Mutating a minibinder against shikimate kinase

The target was shikimate kinase from Acidobacteriota, possibly a single domain of it: MILKLKRTPGIYLVGFMGSGKTTVGRALAKYLGWRFADLDEDIEAREQQPIGQIFDTHGEDEFRRIESEALKRRVSDVARGVPWVISVGGGCFAQPRNFELIQNHGLSIWLDAPLELIRSRIAHSTHRPLARDPEKFEALYWARREFYDKSDYRIPVGSEGSQGAVDTILKLPIF

The starting design was a 64-residue minibinder: MIKKTKKILTLSQLEKYFDELANDPEAKVSDETLDKLLSEAKDYAKRQGNSESPQFLLDVETEV

Predicted starting complex, target first:
């Protein structure tokens, strides 16, 4: 048995776009009395533009650099001694350096939503870059599942709103 | 095969969990390791100096 003790916990919510990471993360943090951040909102606030525009203007490599720097800043916030729930973008956990940061400094939970539920949630949103191409969207959904499956815990997500997911998280052998 | 789990524990919950491990004949961890980690947790809690109860992330790796 190997035991590694780390100081302040961080919970990182991972999963495909439209899986409810921000809504569930905000509710979970409120219940725990922890702080909450959405990494995509952090990026958009710092860059003063939507993520879709960053992709279109600067390309994926530059976005992934910006994303990794944003993640490092939040990991540093956790290290300062206040626990956080952090939701990350759908591609964040698939990046090897971000995976290592999350796994070495916190606990990851995959919010696993069915493809059709995700489609219904984002049908009214045009700010996400891949929501406009249904074939590429589905291919990305399936391709990313193998990365999310490397998370510490998996929570199936249904249509029942964020409280059901929070209740399921609280029953995990984390606490 | 290595099984990995993660726990979030207050200091008192960590003490209780380590007591359970120390009394479990199937747990393959030394009393020295448990004492060292608990001492580190107590030192950190003392240095925090805030009103919030500190919580710890514990990574548990077992060979099955």
């Amino acid at each position: 048995m190997i035991l590694k003790l780390k100081r302040t916990p961080g919970i990182y919510l991972v999963g495909f776009m439209g899986s409810g990471k921000t809504t569930v993360g905000r509710a979970l943090a409120k219940y725990l009395g922890w702080r909450f951040a959405d990494l995509d909102e952090d990026i958009e606030a710092r860059e003063q533009q939507p993520i879709g525009q960053i992709f279109d203007t600067h390309g994926e490599d530059e976005f992934r650099r910006i994303e990794s720097e944003a993640l490092k800043r939040r990991v540093s916030d956790v290290a300062r001694g206040v626990p956080w729930v952090i939701s990350v973008g759908g591609g964040c956990f698939a990046q090897p350096r971000n995976f290592e940061l999350i796994q070495n400094h916190g606990l990851s939970i995959w919010l696993d939503a069915p493809l059709e539920l995700i489609r219904s949630r984002i049908a009214h949103s045009t700010h996400r870059p891949l929501a406009r191409d249904p074939e590429k969207f589905e291919a990305l959904y399936w391709a990313r599942r193998e990365f999310y499956d490397k998370s510490d815990y998996r929570i199936p997500v249904g249509s029942e709103g964020s409280q059901g997911a929070v209740d399921t998280i609280l029953k995990l052998p984390i606490f | 095969m290595i099984k990995k789990t993660k726990k979030i524990l207050t200091l008192s919950q960590l003490e209780k969990y380590f007591d359970e491990l120390a009394n479990d004949p199937e747990a393959k961890v030394s009393d020295e390791t448990l004492d060292k980690l608990l001492s580190e947790a107590k030192d950190y809690a003392k240095r925090q100096g805030n009103s919030e109860s500190p919580q710890f992330l514990l990574d548990v790796e077992t060979e099955v």

The site centered on the target's N-terminal stretch, M1 to P9. The binder's second strand paired with it backbone to backbone, while two binder helices covered the target's M1, L3 and L5. The binder's first strand reached a neighboring patch that included W34, Q103 to L107, D152 and P173 to F175.

All structures and binding outcomes here were computed, not measured. Each design was made from, and compared with, the best one so far, called the template.

The first design carried F56L, in the binder's second strand, where phenylalanine rested against target L5. It was predicted to destabilize the complex greatly. Leucine still reached L5, but binder L14 no longer did, so the larger ring may have helped hold this hydrophobic cluster together.

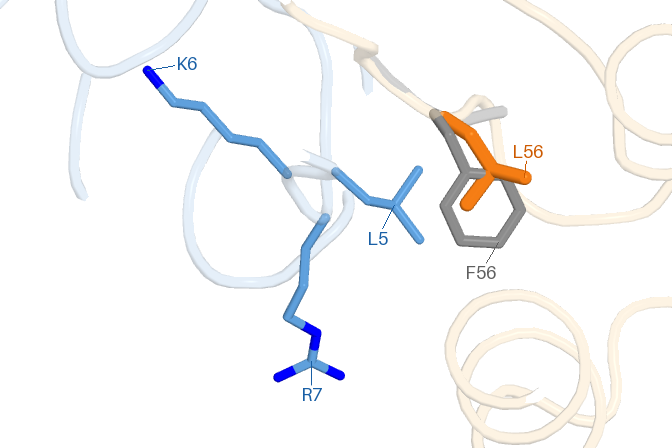
F56L near target L5, K6 and R7, with the old side chain in gray, the new one in orange and target residues in blue. Here and below, any dashes link polar atoms that lie close in one sampled model; only those that persist from model to model count as bonds in the text.

V60R and E61S came next, along the same strand. V60 lay against target M1 and L3, while E61 paired with the backbone of target I2 and formed a salt bridge to target K4. The expected result was a far weaker binder, with no reliable placement on the target. Putting a charge among nonpolar residues or removing the salt bridge could have been responsible.

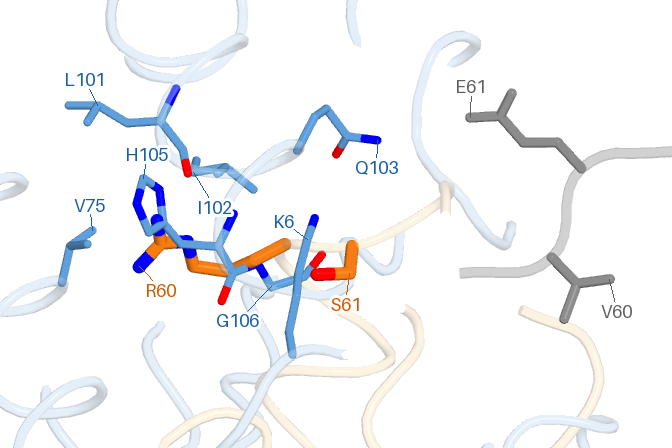
V60R and E61S, overlaid on the template's pose, with target residues including K6, I102, Q103 and G106.

Another design paired K7P with R47F. The binder's K7 only grazed target P173 and I174, and its R47 sat near the like charge of target R7. Together they were predicted to be strongly destabilizing, and the binding geometry was uncertain. Proline lacks a backbone NH and may have disrupted the first strand, though R47F was not tested separately.

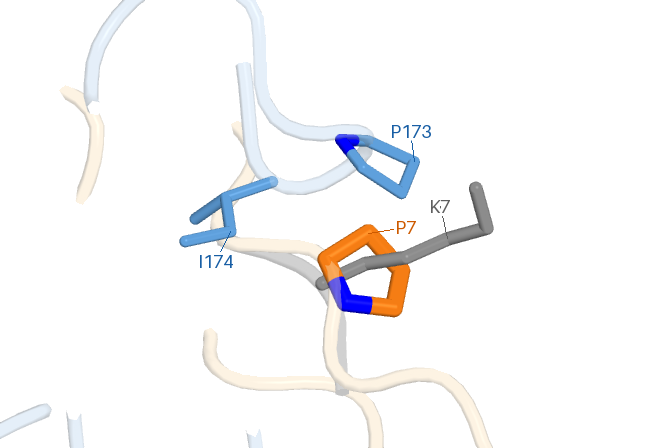
K7P beside target P173 and I174.

L58E replaced a second-strand leucine that leaned on target L5. This design was expected to bind much more weakly, and no dependable pose emerged. A carboxylate probably could not shed its water cheaply in such nonpolar surroundings.

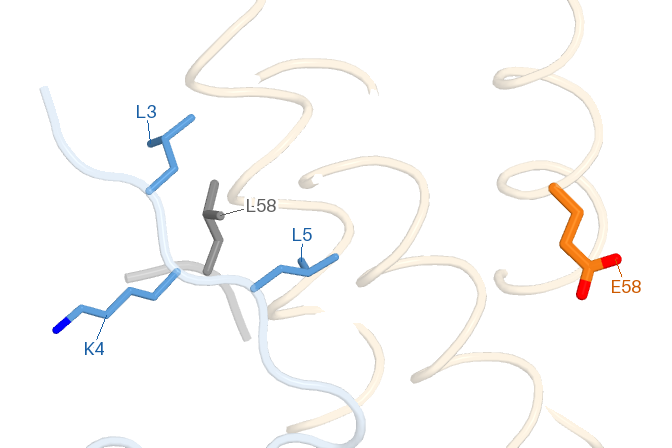
L58E, overlaid on the template's pose, with target L3, K4 and L5.

K7M changed the lysine that brushed target P173 and I174. Predicted stability was essentially unchanged, and the starting design remained the template. Methionine made the same glancing contact, suggesting that the charge mattered little here.

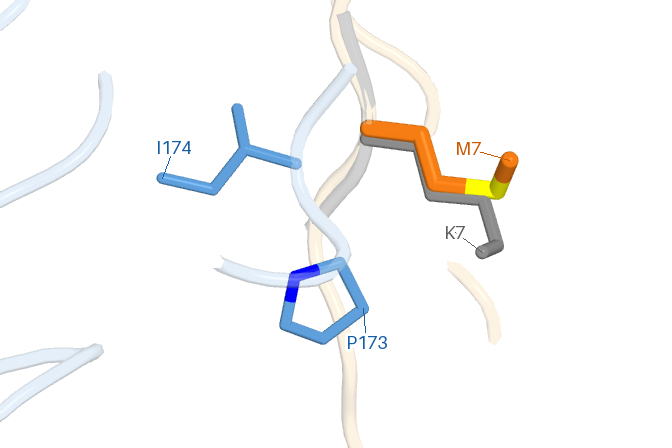
K7M beside target P173 and I174.

F18I and Y44F altered one residue in each helix. F18 covered target L3, while Y44 lay along target R7 and hydrogen-bonded to T8. The pair was predicted to destabilize the complex. I18 found no lasting contact, and F44 stayed on R7 without the hydrogen bond. Binder L14 also left target L5, and binder K6 lost its backbone bond to target Y153. Thinner hydrophobic cover was one plausible cause.

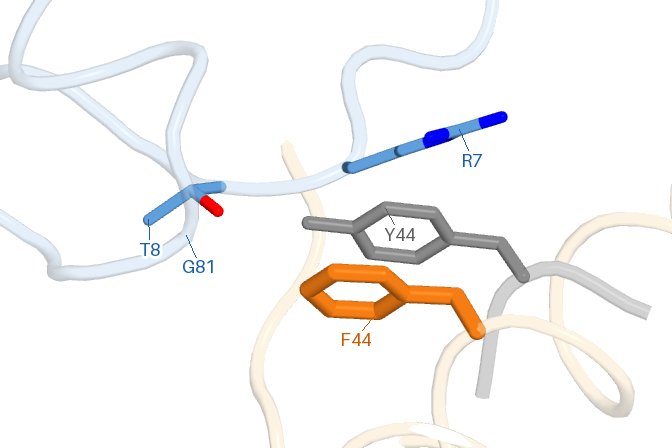
Y44F with target R7, T8 and G81.

K6R changed a well-connected lysine in the binder's first strand. It hydrogen-bonded to the backbones of target Q103 and G106, touched L107, formed a salt bridge with D152 and bonded through its own backbone to Y153. A much weaker binder was predicted. Arginine kept those polar links but left L107 and came near the target's own K6. Binder I8 lost target F175, and binder Q55 lost its bond to target W34. Charge repulsion and extra bulk may have shifted the fit.

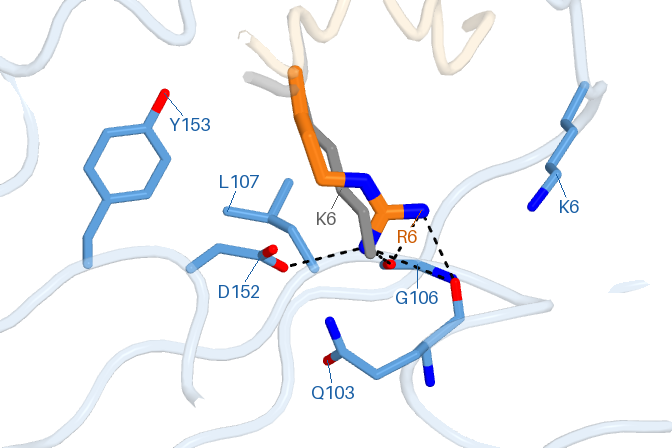
K6R among target K6, Q103, G106, L107, D152 and Y153.

L57K was combined with E61I. L57 paired with the backbone of target K6 and nestled among K6, P9, G106 and L107, while E61 held target I2 and K4. The prediction was severe destabilization, without a trustworthy pose. Lysine may have been repelled by target K6, and isoleucine could not form the salt bridge to K4.

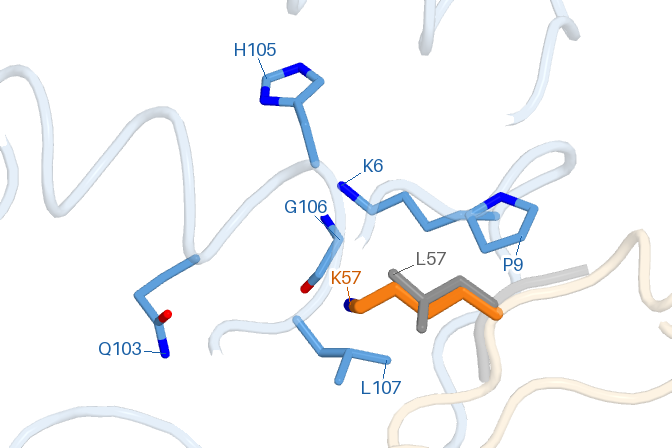
L57K with target K6, P9, G106 and L107.

In the first helix, F18Y and L21T replaced residues that covered target L3 and M1, respectively. Binding was expected to be far weaker. Y18 merely skimmed target L5 and T21 hardly reached M1. New backbone bonds from binder A27 to target M1 and from binder K7 to target P173 apparently could not offset the lost nonpolar packing.

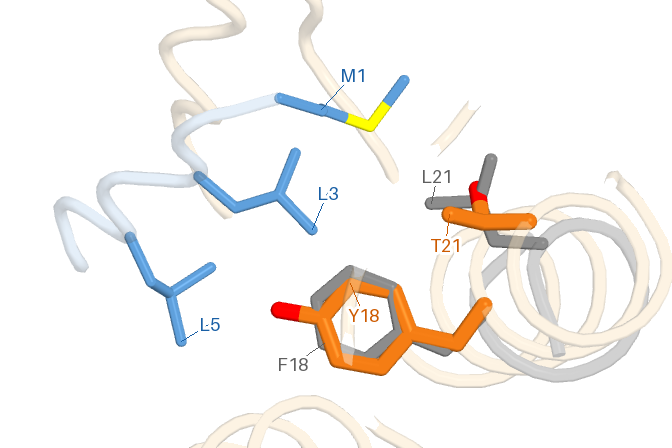
L21T and F18Y with target M1, L3 and L5.

A41I enlarged a second-helix alanine that scarcely met target L5, and E61D shortened the acid that bridged to target K4. This combination was predicted to give a weaker binder. I41 settled against L5, and D61 kept the backbone pairing with target I2 but lost the salt bridge. Binder V29 and Y44 lost their links to target M1 and T8, hinting that the added bulk had nudged the helix.

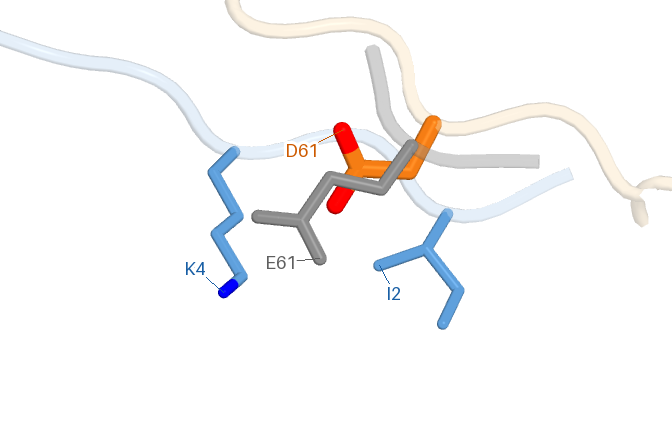
E61D with target I2 and K4.

L14A and F18R changed the first-helix residues resting on target L5 and L3. They were predicted to destabilize the complex substantially. Neither replacement kept a consistent contact, probably because alanine was too short and arginine too polar for those leucines.

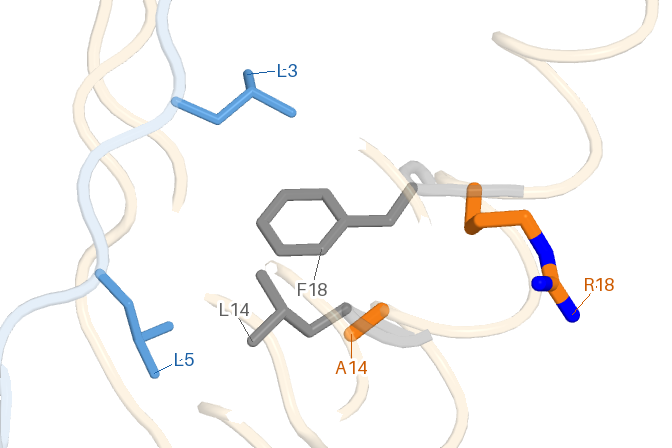
L14A and F18R with target L3 and L5.

K6W and L57E altered both the lysine that bridged to target D152 and the leucine lodged by target P9 and L107. A far weaker binder was expected, and its position could not be established. Tryptophan could not reproduce lysine's polar network, and glutamate put a charge where leucine had packed, so either may have contributed.

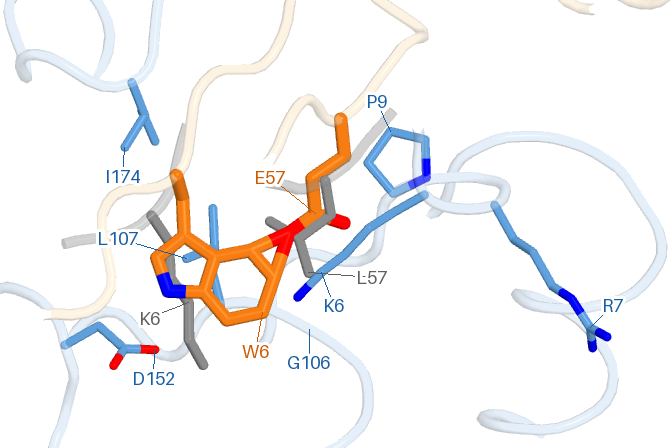
K6W and L57E with target residues including K6, P9, L107 and D152.

D59I replaced a second-strand aspartate that paired with the backbone of target K4 and formed a salt bridge to target K6. It was predicted to stabilize the complex and became the new template. Isoleucine kept the backbone pairing but gave up the salt bridge, while binder K6 lost its bond to target Y153 and binder Q55 packed less against target W34. The contacts did not explain the gain. Beta-branched isoleucine favors strands much more than aspartate does, so it may have steadied the pairing.

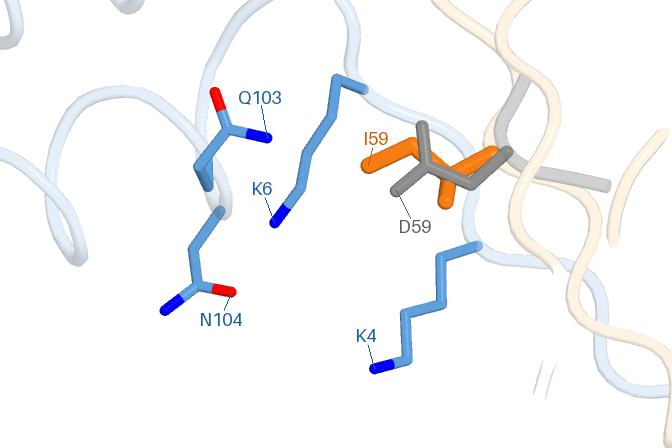
D59I with target K4, K6, Q103 and N104.

On this template, E61D was tried alone, shortening the side chain that lay against target K4 and bridged to it. It was expected to bind about equally well and was not kept. Aspartate preserved both the salt bridge and the pairing with target I2. That pointed toward A41I as the earlier pair's problem, although the templates differed.

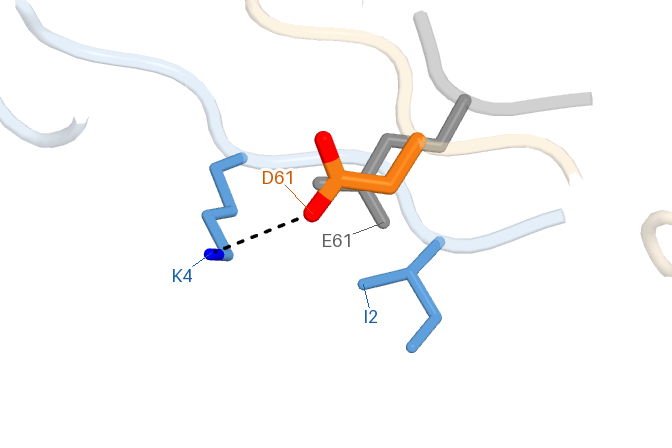
E61D with target I2 and K4.

K4R and Y44V followed. The binder's K4 just brushed target N104, and Y44 touched target R7 and hydrogen-bonded to T8. The complex was predicted to be about as stable, so the template stayed. R4 skimmed target Q103 and N104, and V44 still met R7. Neither the ring nor its bond to T8 appeared essential, at least alongside K4R.

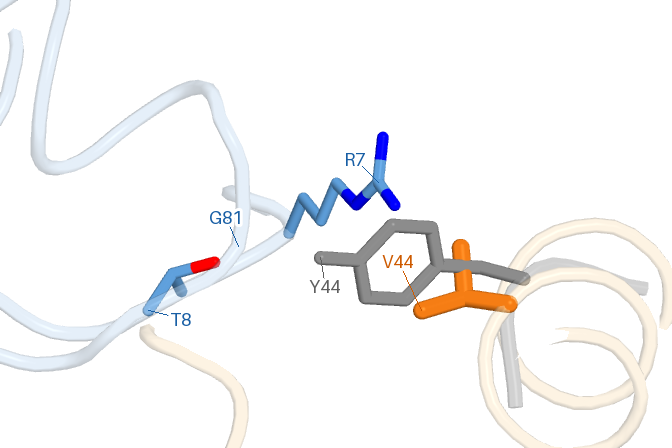
Y44V with target R7, T8 and G81.

L21Y changed a leucine now touching both target M1 and L3, and K28A changed a loop residue whose backbone bonded to M1. The design was expected to be a weaker binder. Y21 kept both contacts and binder V29 gained target L3, but A28 only grazed M1. The lost backbone bond or the bulkier tyrosine might have been the cause; the contacts did not settle it.

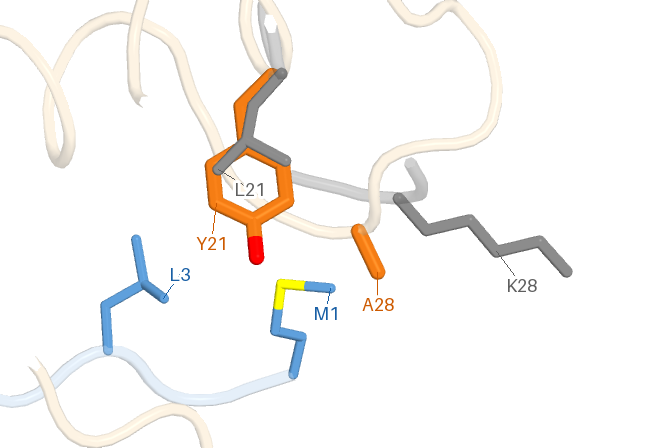
L21Y and K28A with target M1 and L3.

Y44W and L57Y enlarged the tyrosine by target R7 and T8 and the leucine among target K6, P9 and G106. Predicted stability fell sharply. W44 lost the bond to T8 but reached target K6, and Y57 kept leucine's contacts while adding a hydrogen bond to the G106 backbone. Added contacts were not enough, perhaps because the larger rings crowded the area around target K6.

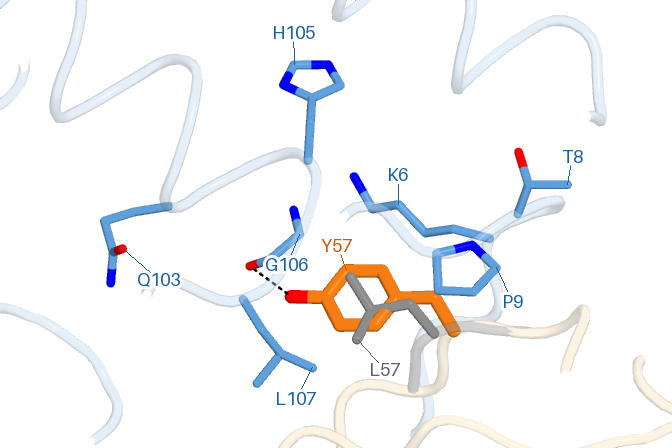
L57Y with target residues including K6, P9, G106 and L107.

K7Y and K28G replaced the lysine skimming target P173 and I174 and the one bonded through its backbone to target M1. A stronger binder was predicted, and both mutations joined the template. Y7 still made only light contact, G28 lost the bond to M1, and binder V29 gained packing on target L3. K28A had shown the same exchange, so it could not explain the gain by itself. Glycine may have eased the loop, or tyrosine may have favored the strand, but neither was tested alone.

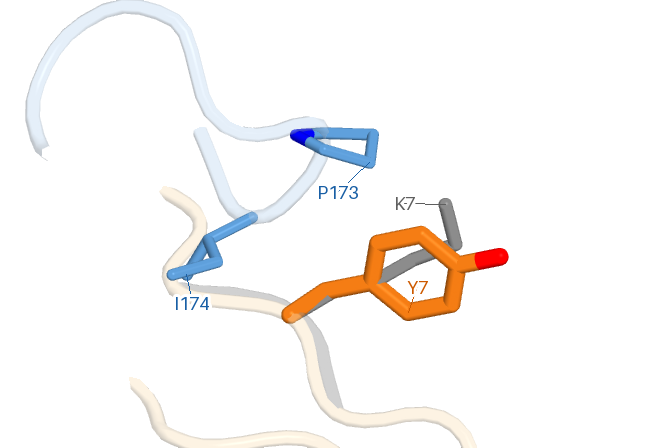
K7Y beside target P173 and I174.

Y7F and A41K then changed two residues with marginal contacts, to target P173 and I174 and to target L5, respectively. They were predicted to destabilize the complex markedly. F7 sat much as tyrosine had, while K41 pressed on L5 and binder F56 lost its hold there. Lysine intruding into the hydrophobic cluster was the likelier cause, though not an isolated one.

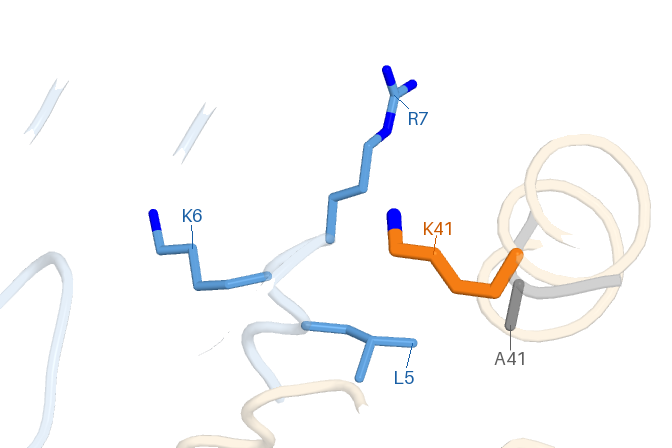
A41K with target L5, K6 and R7.

The best design overall carried K7Y, K28G and D59I. It was expected to be a far stronger binder than the start, with a confidently modelled interface. Its sequence was: MIKKTKYILTLSQLEKYFDELANDPEAGVSDETLDKLLSEAKDYAKRQGNSESPQFLLIVETEV

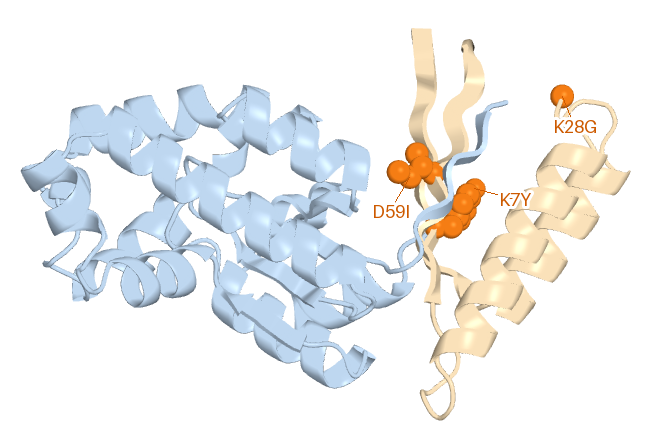
The final complex, with the target in pale blue, the binder in pale orange and the side chains that differ from the start as orange spheres.

For this target, the predictions favored a binder strand paired with the target's I2, K4 and K6, through binder positions 61, 59 and 57. They preferred isoleucine to aspartate at 59 and accepted either acid at 61. They also favored nonpolar cover for target M1, L3 and L5, supplied by binder L14, F18, L21, F56, L58 and V60. At the neighboring patch, lysine suited binder position 6, facing target D152, and leucine suited 57. Binder I8, never mutated, packed against target P9, I11, W34 and F175.

There appeared to be more freedom at binder positions 7 and 44, and the best design had tyrosine at both, with glycine at 28. The predictions argued against placing charges in the hydrophobic cluster, shrinking F56 or swapping binder K6 for arginine. Less certainly, since these changes came in pairs, they also disfavored proline in the first strand and extra bulk at binder positions 41 and 57.